# A nanobody on the nonpolar face of a MobA-like domain

The surface this nanobody covers is a strip of strand and loop, lined with leucine, isoleucine and phenylalanine, beside the polar end of a helix. It belongs to a MobA-like NTP transferase domain-containing protein from Coprothermobacter. Nothing here has been tested at the bench: the structures and all effects on binding are a model's predictions.

The target sequence: MASSTAVVILCGGVSRRLGVSKALLQVKGKPLFKVVEENLSPLGLPVYLVSKVPFESGEIPLILDIFEADTPLAGVLTALSTLQYQNYLFTAVDMPVLPKEAVVPLLEYHCEHESSVFYSINGFLQPFPSLVQSSVVNHILTCYQHRFYKLTEVFSSIPHVLLPFMGDPNVFLNVNTWKDWEGFNSSAPNYCPMHEHFA

The starting nanobody: QVQLQESGGGLVQAGGSLRLSCAASGNIDDDWTVGWYRQAPGKEREFVAGIRDLGTGYADSVKGRFTISRDNAKNTVYLQMNSLKPEDTAVYYCAAQRKLSTDIYWGQGTQVTVSS

Folding the sequences together gives this model.
């Protein structure tokens, strides 16, 4: 049976600092969720948004996350327990420079090993971008129910393979760090240093 | 296709209680996520409470005061609102989304006004 994969962009809820969803931040005249979707749409995979708040998402499907904890784990659980794909490529909405080339190795390594796949950087598991098999949904649910929310620990506790990341880690920068780097350097960003704490 | 109708809104004094109902025209069982959202004038619509097969969730601003529940036999979801505050004043909407579907069905809303 051929493996099926969907891309899931985790949008979270209302940002305390911003008073609105990060997904709606304007980056180069577009909402952040659209920037991230456009970076990954060339993969040719179905793309979904997972959000605690509704917003106008155009043609991109939005899945409502009603789990109460303010953690990316709630969004992961929402996708795994709502959709019926065999595999999920997760990314956070606040990674506007992530190109498809940075996620293709996760998909290829999964095809080769039939496992969830996480990048490692300096020996540390990176929770996003990540490829997660649907088979782990009950383990994720158990972690959520026991309030084990730290995503690096949860992902370390499921069957997986680590893939050392050999590229430029700047592709993983979040929207705040990317803006600071862009303003400081005044050049168009290709890649910026990765923000390592996405829990 | 499902139609949702909210009821139970009205005017209440601070500290009072209301029970909102979201009645569906068709089956909304455990395969459905149902949420309550609210919108005060000049503000964005915000999440209040939700229920699905795996449990319930609440916004921090209402936790401990509001309770969501589901009666599958009646195709109805309830929001029990206790210890109401003036800042709870808003139009309350219910929304429903079935597993494996991207369609979100919205009700028309019911006004809740909490006077001080």
């Amino acid at each position: 049976m051929a493996s099926s994969t969907a891309v899931v962009i985790l949008c979270g809820g209302v940002s305390r600092r911003l008073g609105v969803s990060k997904a709606l931040l304007q980056v180069k005249g577009k909402p952040l969720f659209k920037v991230v979707e456009e970076n990954l749409s060339p993969l040719g995979l179905p793309v979904y948004l997972v959000s605690k708040v509704p917003f106008e998402s155009g043609e991109i499907p939005l899945i409502l996350d009603i789990f109460e904890a303010d953690t990316p784990l709630a969004g992961v659980l929402t996708a795994l327990s709502t959709l019926q794909y065999q595999n999920y490529l997760f990314t956070a909405v606040d990674m506007p420079v992530l190109p498809k080339e940075a996620v293709v190795p996760l998909l290829e390594y999964h095809c080769e090993h039939e496992s969830s796949v996480f990048y490692s950087i300096n020996g540390f598991l990176q929770p996003f971008p990540s490829l997660v098999q649907s088979s782990v949904v009950n383990h994720i649910l158990t972690c959520y129910q026991h309030r084990f929310y730290k995503l690096t620990e949860v992902f370390s506790s499921i069957p997986h393979v680590l893939l050392p990341f050999m590229g430029d880690p700047n592709v993983f920068l979040n929207v705040n760090t990317w803006k600071d780097w862009e303003g400081f350097n005044s050049s168009a960003p290709n890649y910026c240093p990765m923000h390592e704490h996405f829990a | 296709q499902v139609q949702l109708q909210e009821s139970g809104g009205g005017l209440v004094q601070a500290g009072g209680s209301l029970r909102l109902s979201c009645a569906a025209s068709g089956n909304i069982d455990d395969d459905w996520t149902v949420g309550w959202y609210r919108q005060a004038p000049g503000k964005e619509r915000e999440f209040v409470a939700g229920i699905r097969d795996l449990g319930t969730g609440y916004a921090d601003s209402v936790k401990g005061r509001f309770t969501i529940s589901r009666d599958n036999a009646k195709n109805t979801v309830y929001l029990q609102m206790n210890s109401l505050k003036p800042e709870d004043t808003a139009v309350y909407y219910c929304a429903a989304q079935r597993k494996l579907s991207t369609d979100i069905y919205w009700g028309q809303g019911t006004q809740v006004t909490v006077s001080s």

Residues are numbered sequentially along each chain, not by an antibody scheme. Each variant makes one substitution in the baseline, meaning the best design so far, and is compared with it.

## CDR1 and CDR2 around the target's Ile66

Ile51Asp, in the binder's CDR2, underperforms the baseline by a wide margin in silico. Ile51 only grazes the target's Ile66, yet with aspartate there the model cannot place the nanobody reliably. This position usually points into a nanobody's core, so a buried charge may unsettle the base of the loop.

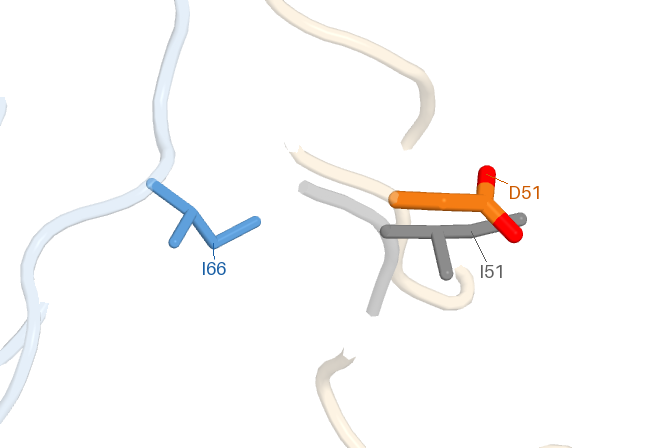
Ile51Asp near the target's Ile66, with the old side chain in gray, the new one in orange and target residues in blue. The close-ups each come from a single predicted structure, whose polar contacts are dashed; only those that persist from model to model count as bonds in the text.

In CDR1, Thr33Ser also falls far short in silico. Thr33 rests against the target's Ile66, while the serine variant has no dependable binding position. Serine keeps the hydroxyl and drops only a methyl group, which suggests that this small piece of nonpolar surface matters beside the isoleucine.

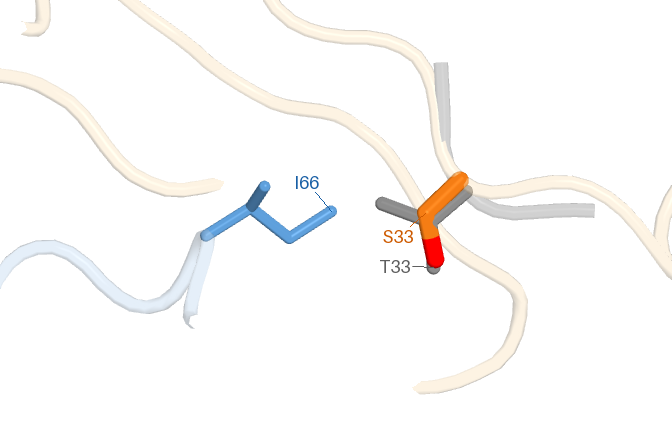
Thr33Ser beside the target's Ile66.

Back in CDR2, Leu54Tyr underperforms heavily. The binder's leucine nestles against the target's Phe67 and Leu141, an entirely hydrophobic contact, and with tyrosine the predicted complex becomes uncertain. A rigid ring tipped with a hydroxyl may be too long or too polar for the spot.

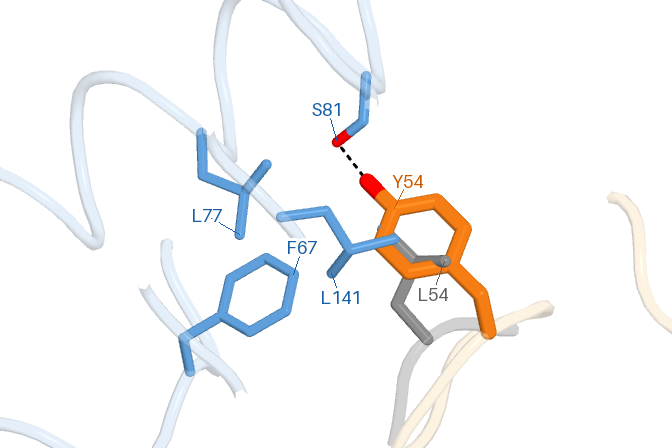
Leu54Tyr among the target's Phe67, Leu77, Ser81 and Leu141.

Thr56Glu, further along the loop, underperforms in silico. Threonine and glutamate both just brush the target's Ile66, so the contacts do not explain the loss. One possibility is that the added negative charge sits poorly near the target's Glu68.

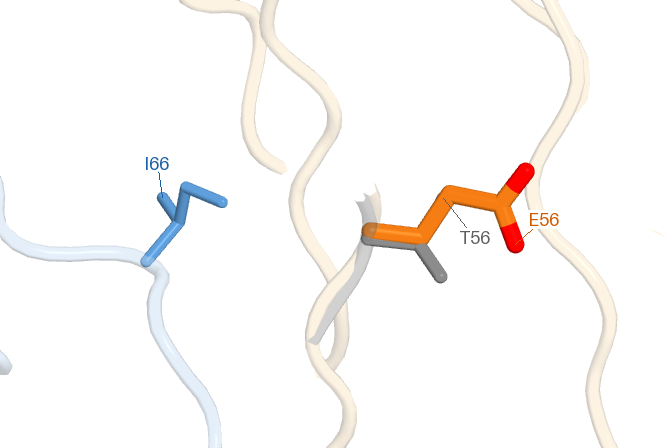
Thr56Glu near the target's Ile66.

At the same position, Thr56Asn comes out about level with the baseline. Asparagine keeps the glancing contact with the target's Ile66 and also skims Glu68, against which the binder's Lys63 now packs. These additions bring no clear predicted gain, so Thr56 stays. A neutral polar residue seems easier to accept here than an acid.

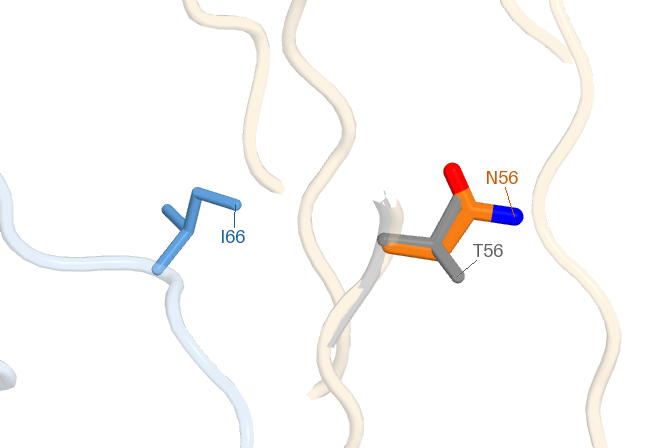
Thr56Asn near the target's Ile66.

With Gly57Leu, the nanobody underperforms badly in silico. Gly57 in CDR2 lies at the fringe of the target's Ile66 and Glu68, and the leucine variant has no convincing placement. Having no side chain, glycine may let the loop approach the target more closely than a leucine can.

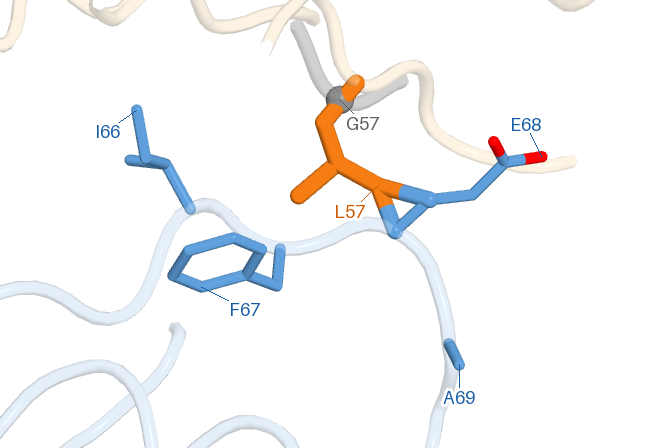
Gly57Leu alongside the target's Ile66, Phe67, Glu68 and Ala69.

Gly55Ile likewise lands far below the baseline. This CDR2 glycine makes only slight contact with the target's Ile66, but isoleucine leaves the binding arrangement unresolved. Glycine can adopt backbone angles that a β-branched residue resists, so the cost may lie in the shape of the turn.

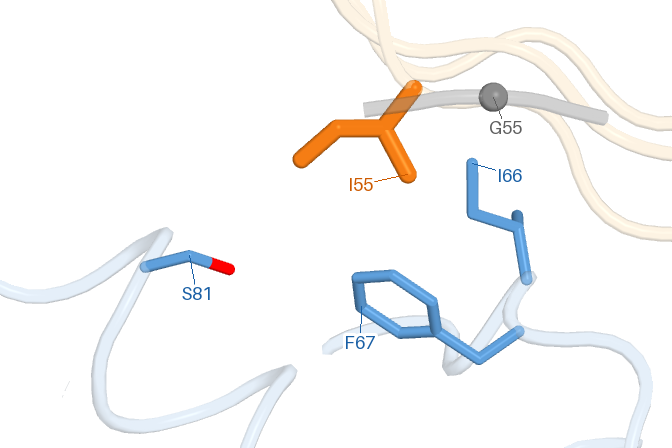
Gly55Ile near the target's Ile66, Phe67 and Ser81.

## The CDR2 tip at the target's Phe67 and Leu141

Leu54Ser underperforms the baseline sharply in silico. Where the binder's leucine meets the target's Phe67 and Leu141, serine offers only a short polar group, and no trustworthy complex emerges. It probably cannot reach or cover those hydrophobic side chains.

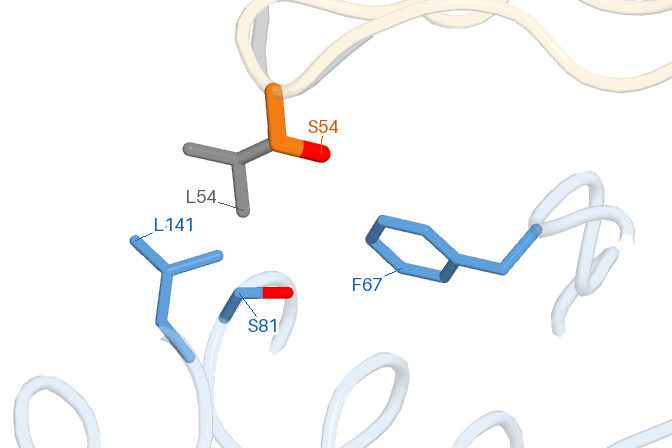
Leu54Ser, laid onto the baseline's pose, with the target's Phe67, Ser81 and Leu141.

Removing the side chain altogether, Leu54Gly, gives another large drop. Nothing is left to pack against the target's Phe67 and Leu141, and the model again fails to settle on a placement. Since tyrosine, serine and glycine all fare poorly, the site appears to need both the size and the nonpolar character of leucine.

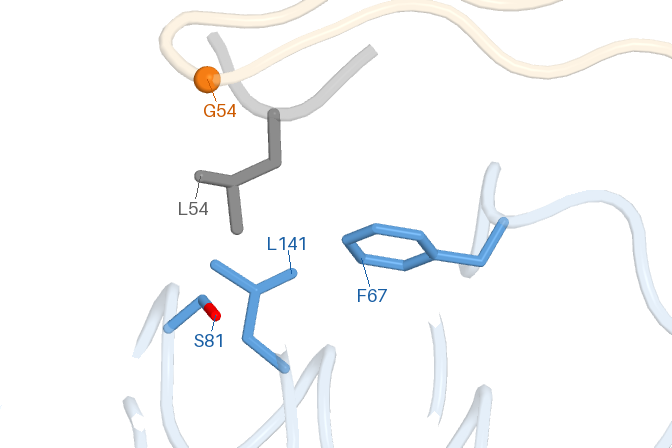
Leu54Gly facing the target's Phe67, Ser81 and Leu141.

## CDR3 along the target's strands and helix end

Thr102Ile, in CDR3, underperforms severely in silico. The binder's threonine lies against the target's Tyr48 and Pro61, whereas the isoleucine variant cannot be positioned with confidence. Those neighbors might seem to suit a greasier residue, so the contacts offer no clear explanation. The extra bulk or the lost hydroxyl could be responsible.

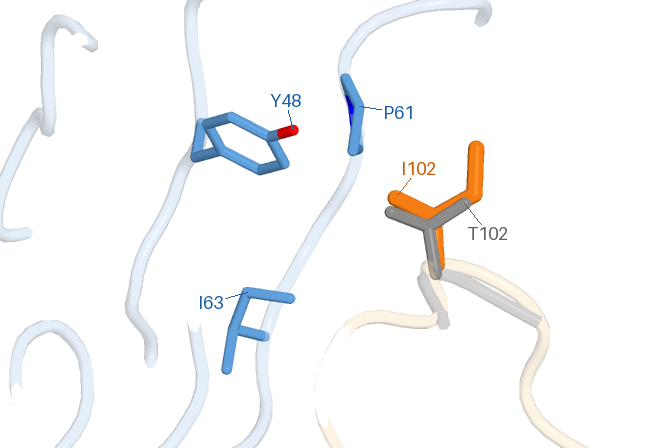
Thr102Ile, laid onto the baseline's pose, with the target's Tyr48, Pro61 and Ile63.

Leu100Tyr, in the same loop, outperforms the baseline in silico. Leu100 makes a backbone-to-backbone hydrogen bond with the target's Thr82 and packs against Leu83 and Gln84. Tyrosine keeps all of this and packs against Thr82 as well. Its broad ring plausibly covers more of the helix end, where partly polar surroundings can accommodate a hydroxyl. Tyr100 is carried forward into the new baseline.

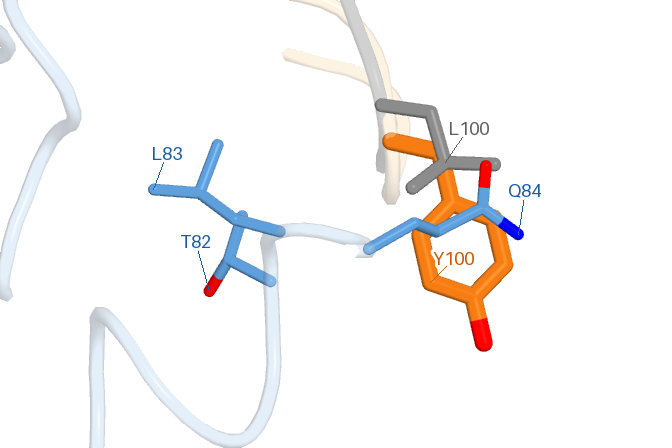
Leu100Tyr against the target's Thr82, Leu83 and Gln84.

Against that baseline, Ile104Met underperforms by a long way. At this CDR3 position, isoleucine and methionine both pack against the target's Leu62 and Leu64, so the change in contacts gives no reason for the drop. Compact, branched isoleucine may fit the leucines more snugly than flexible methionine does.

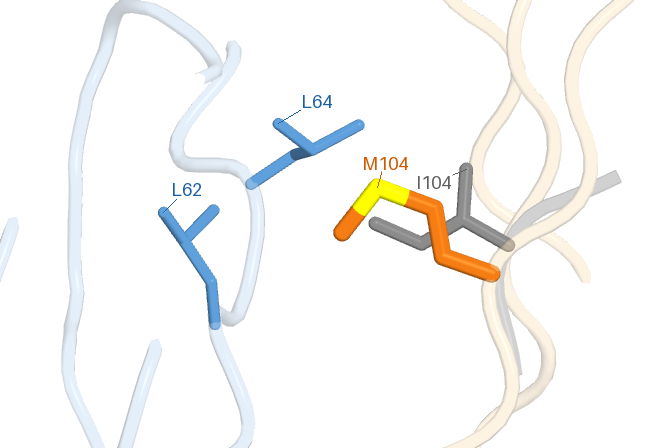
Ile104Met against the target's Leu62 and Leu64.

A steep decline in silico follows Gln97Phe, also in CDR3. The binder's glutamine hydrogen-bonds to the backbone of the target's Leu62 and Leu64 while lying against Ile63. With phenylalanine, the model finds no credible arrangement. The strand's side chains are hydrophobic, but its exposed backbone is polar, and a phenyl ring presumably cannot replace an amide that pairs with it.

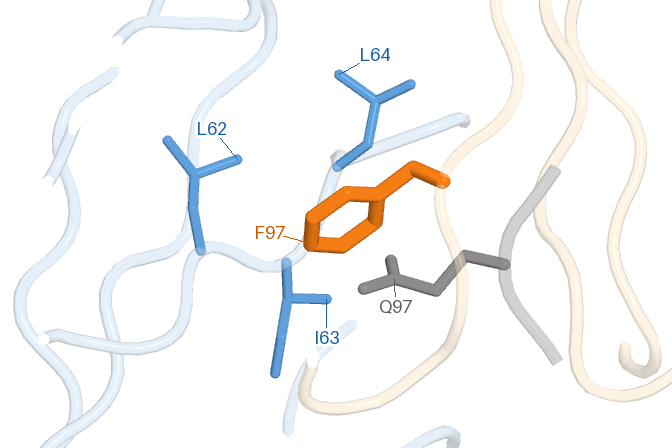
Gln97Phe along the target's Leu62, Ile63 and Leu64.

## CDR2 between the target's Phe67 and Ser81

Arg52Gln greatly underperforms the baseline in silico. The binder's arginine packs against the target's Ile66 and Phe67 and hydrogen-bonds to both the backbone and the side chain of Ser81. Glutamine preserves the packing but loses the hydrogen bonds, probably because it is too short. This suggests that the link to the helix is an important part of what arginine contributes.

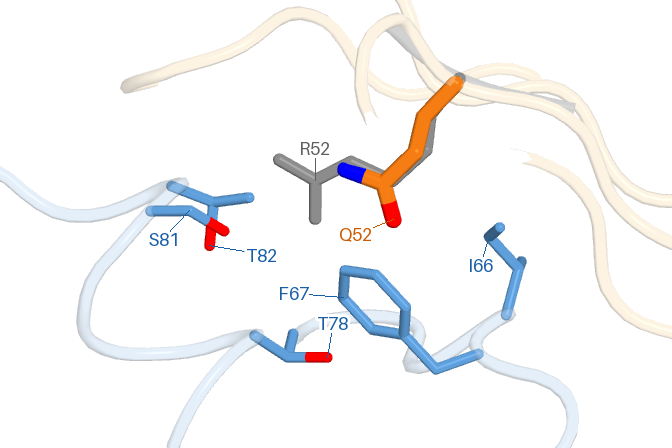
Arg52Gln among the target's Ile66, Phe67, Thr78, Ser81 and Thr82.

Arg52Leu, too, finishes far behind. Leucine could in principle suit the target's Ile66 and Phe67, but its side chain cannot hydrogen-bond to Ser81, and the variant's placement is uncertain. Both results point to a need for a long side chain with hydrogen-bond donors at its tip.

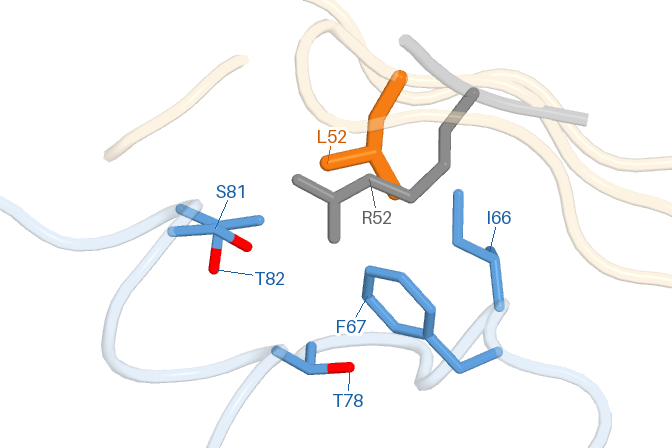
Arg52Leu among the target's Ile66, Phe67, Thr78, Ser81 and Thr82.

## The outer edge of CDR3

Ser101His outperforms the baseline in silico. Serine and histidine alike make only marginal contact with the target's Ile63, so no new interaction accounts for the gain. Histidine might influence how the loop presents the neighboring Tyr100 and Thr102, though that is conjecture. His101 is kept.

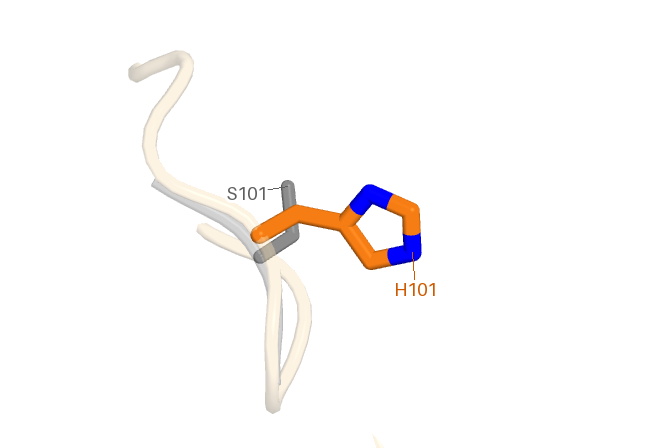
Ser101His, with no target residue close enough to be drawn.

## The whole interface

The best design combines Leu100Tyr and Ser101His. It far outperforms the starting nanobody in silico, and its interface is predicted with confidence.

Its sequence: QVQLQESGGGLVQAGGSLRLSCAASGNIDDDWTVGWYRQAPGKEREFVAGIRDLGTGYADSVKGRFTISRDNAKNTVYLQMNSLKPEDTAVYYCAAQRKYHTDIYWGQGTQVTVSS

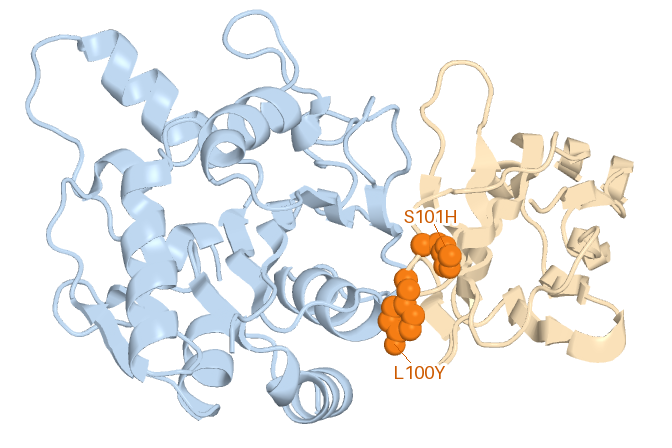
The whole complex, with the target in pale blue, the binder in pale orange and the side chains of Tyr100 and His101 as orange spheres.

## What this target wants

The predictions favor closely fitted nonpolar contacts, held in register by hydrogen bonds to the target's backbone. The binder's Arg52 supplies both, lying across the target's Ile66 and Phe67 and reaching Ser81. Gln97 does similar work with its amide along the target's strand from Leu62 to Leu64. Around them, the favored binder residues are threonine at 33 against the target's Ile66, leucine at 54 against Phe67 and Leu141, threonine at 102 against Tyr48 and Pro61, and isoleucine at 104 against Leu62 and Leu64.

The predicted gains lie in CDR3. Binder position 100 favors tyrosine over leucine at the target's helix end, and position 101 favors histidine over serine for reasons the contacts leave open.

The framework also contributes in the model. The binder's Tyr37, Arg45 and Trp106 gather on the target's Pro54, Phe47 meets Ile66, Glu44 meets Val20, and Lys63 forms a salt bridge with Glu68. The backbone of Tyr58 in CDR2 also hydrogen-bonds to the target's Glu68. None of these binder positions is varied, so their preferences remain unknown.

The predictions argue against acids at binder positions 51 and 56, bulky replacements for the glycines at 55 and 57, and trading the polar tips of Arg52 or Gln97 for hydrocarbon. They also discourage treating similar side chains as interchangeable, since even modest swaps at 33, 102 and 104 carry large predicted costs.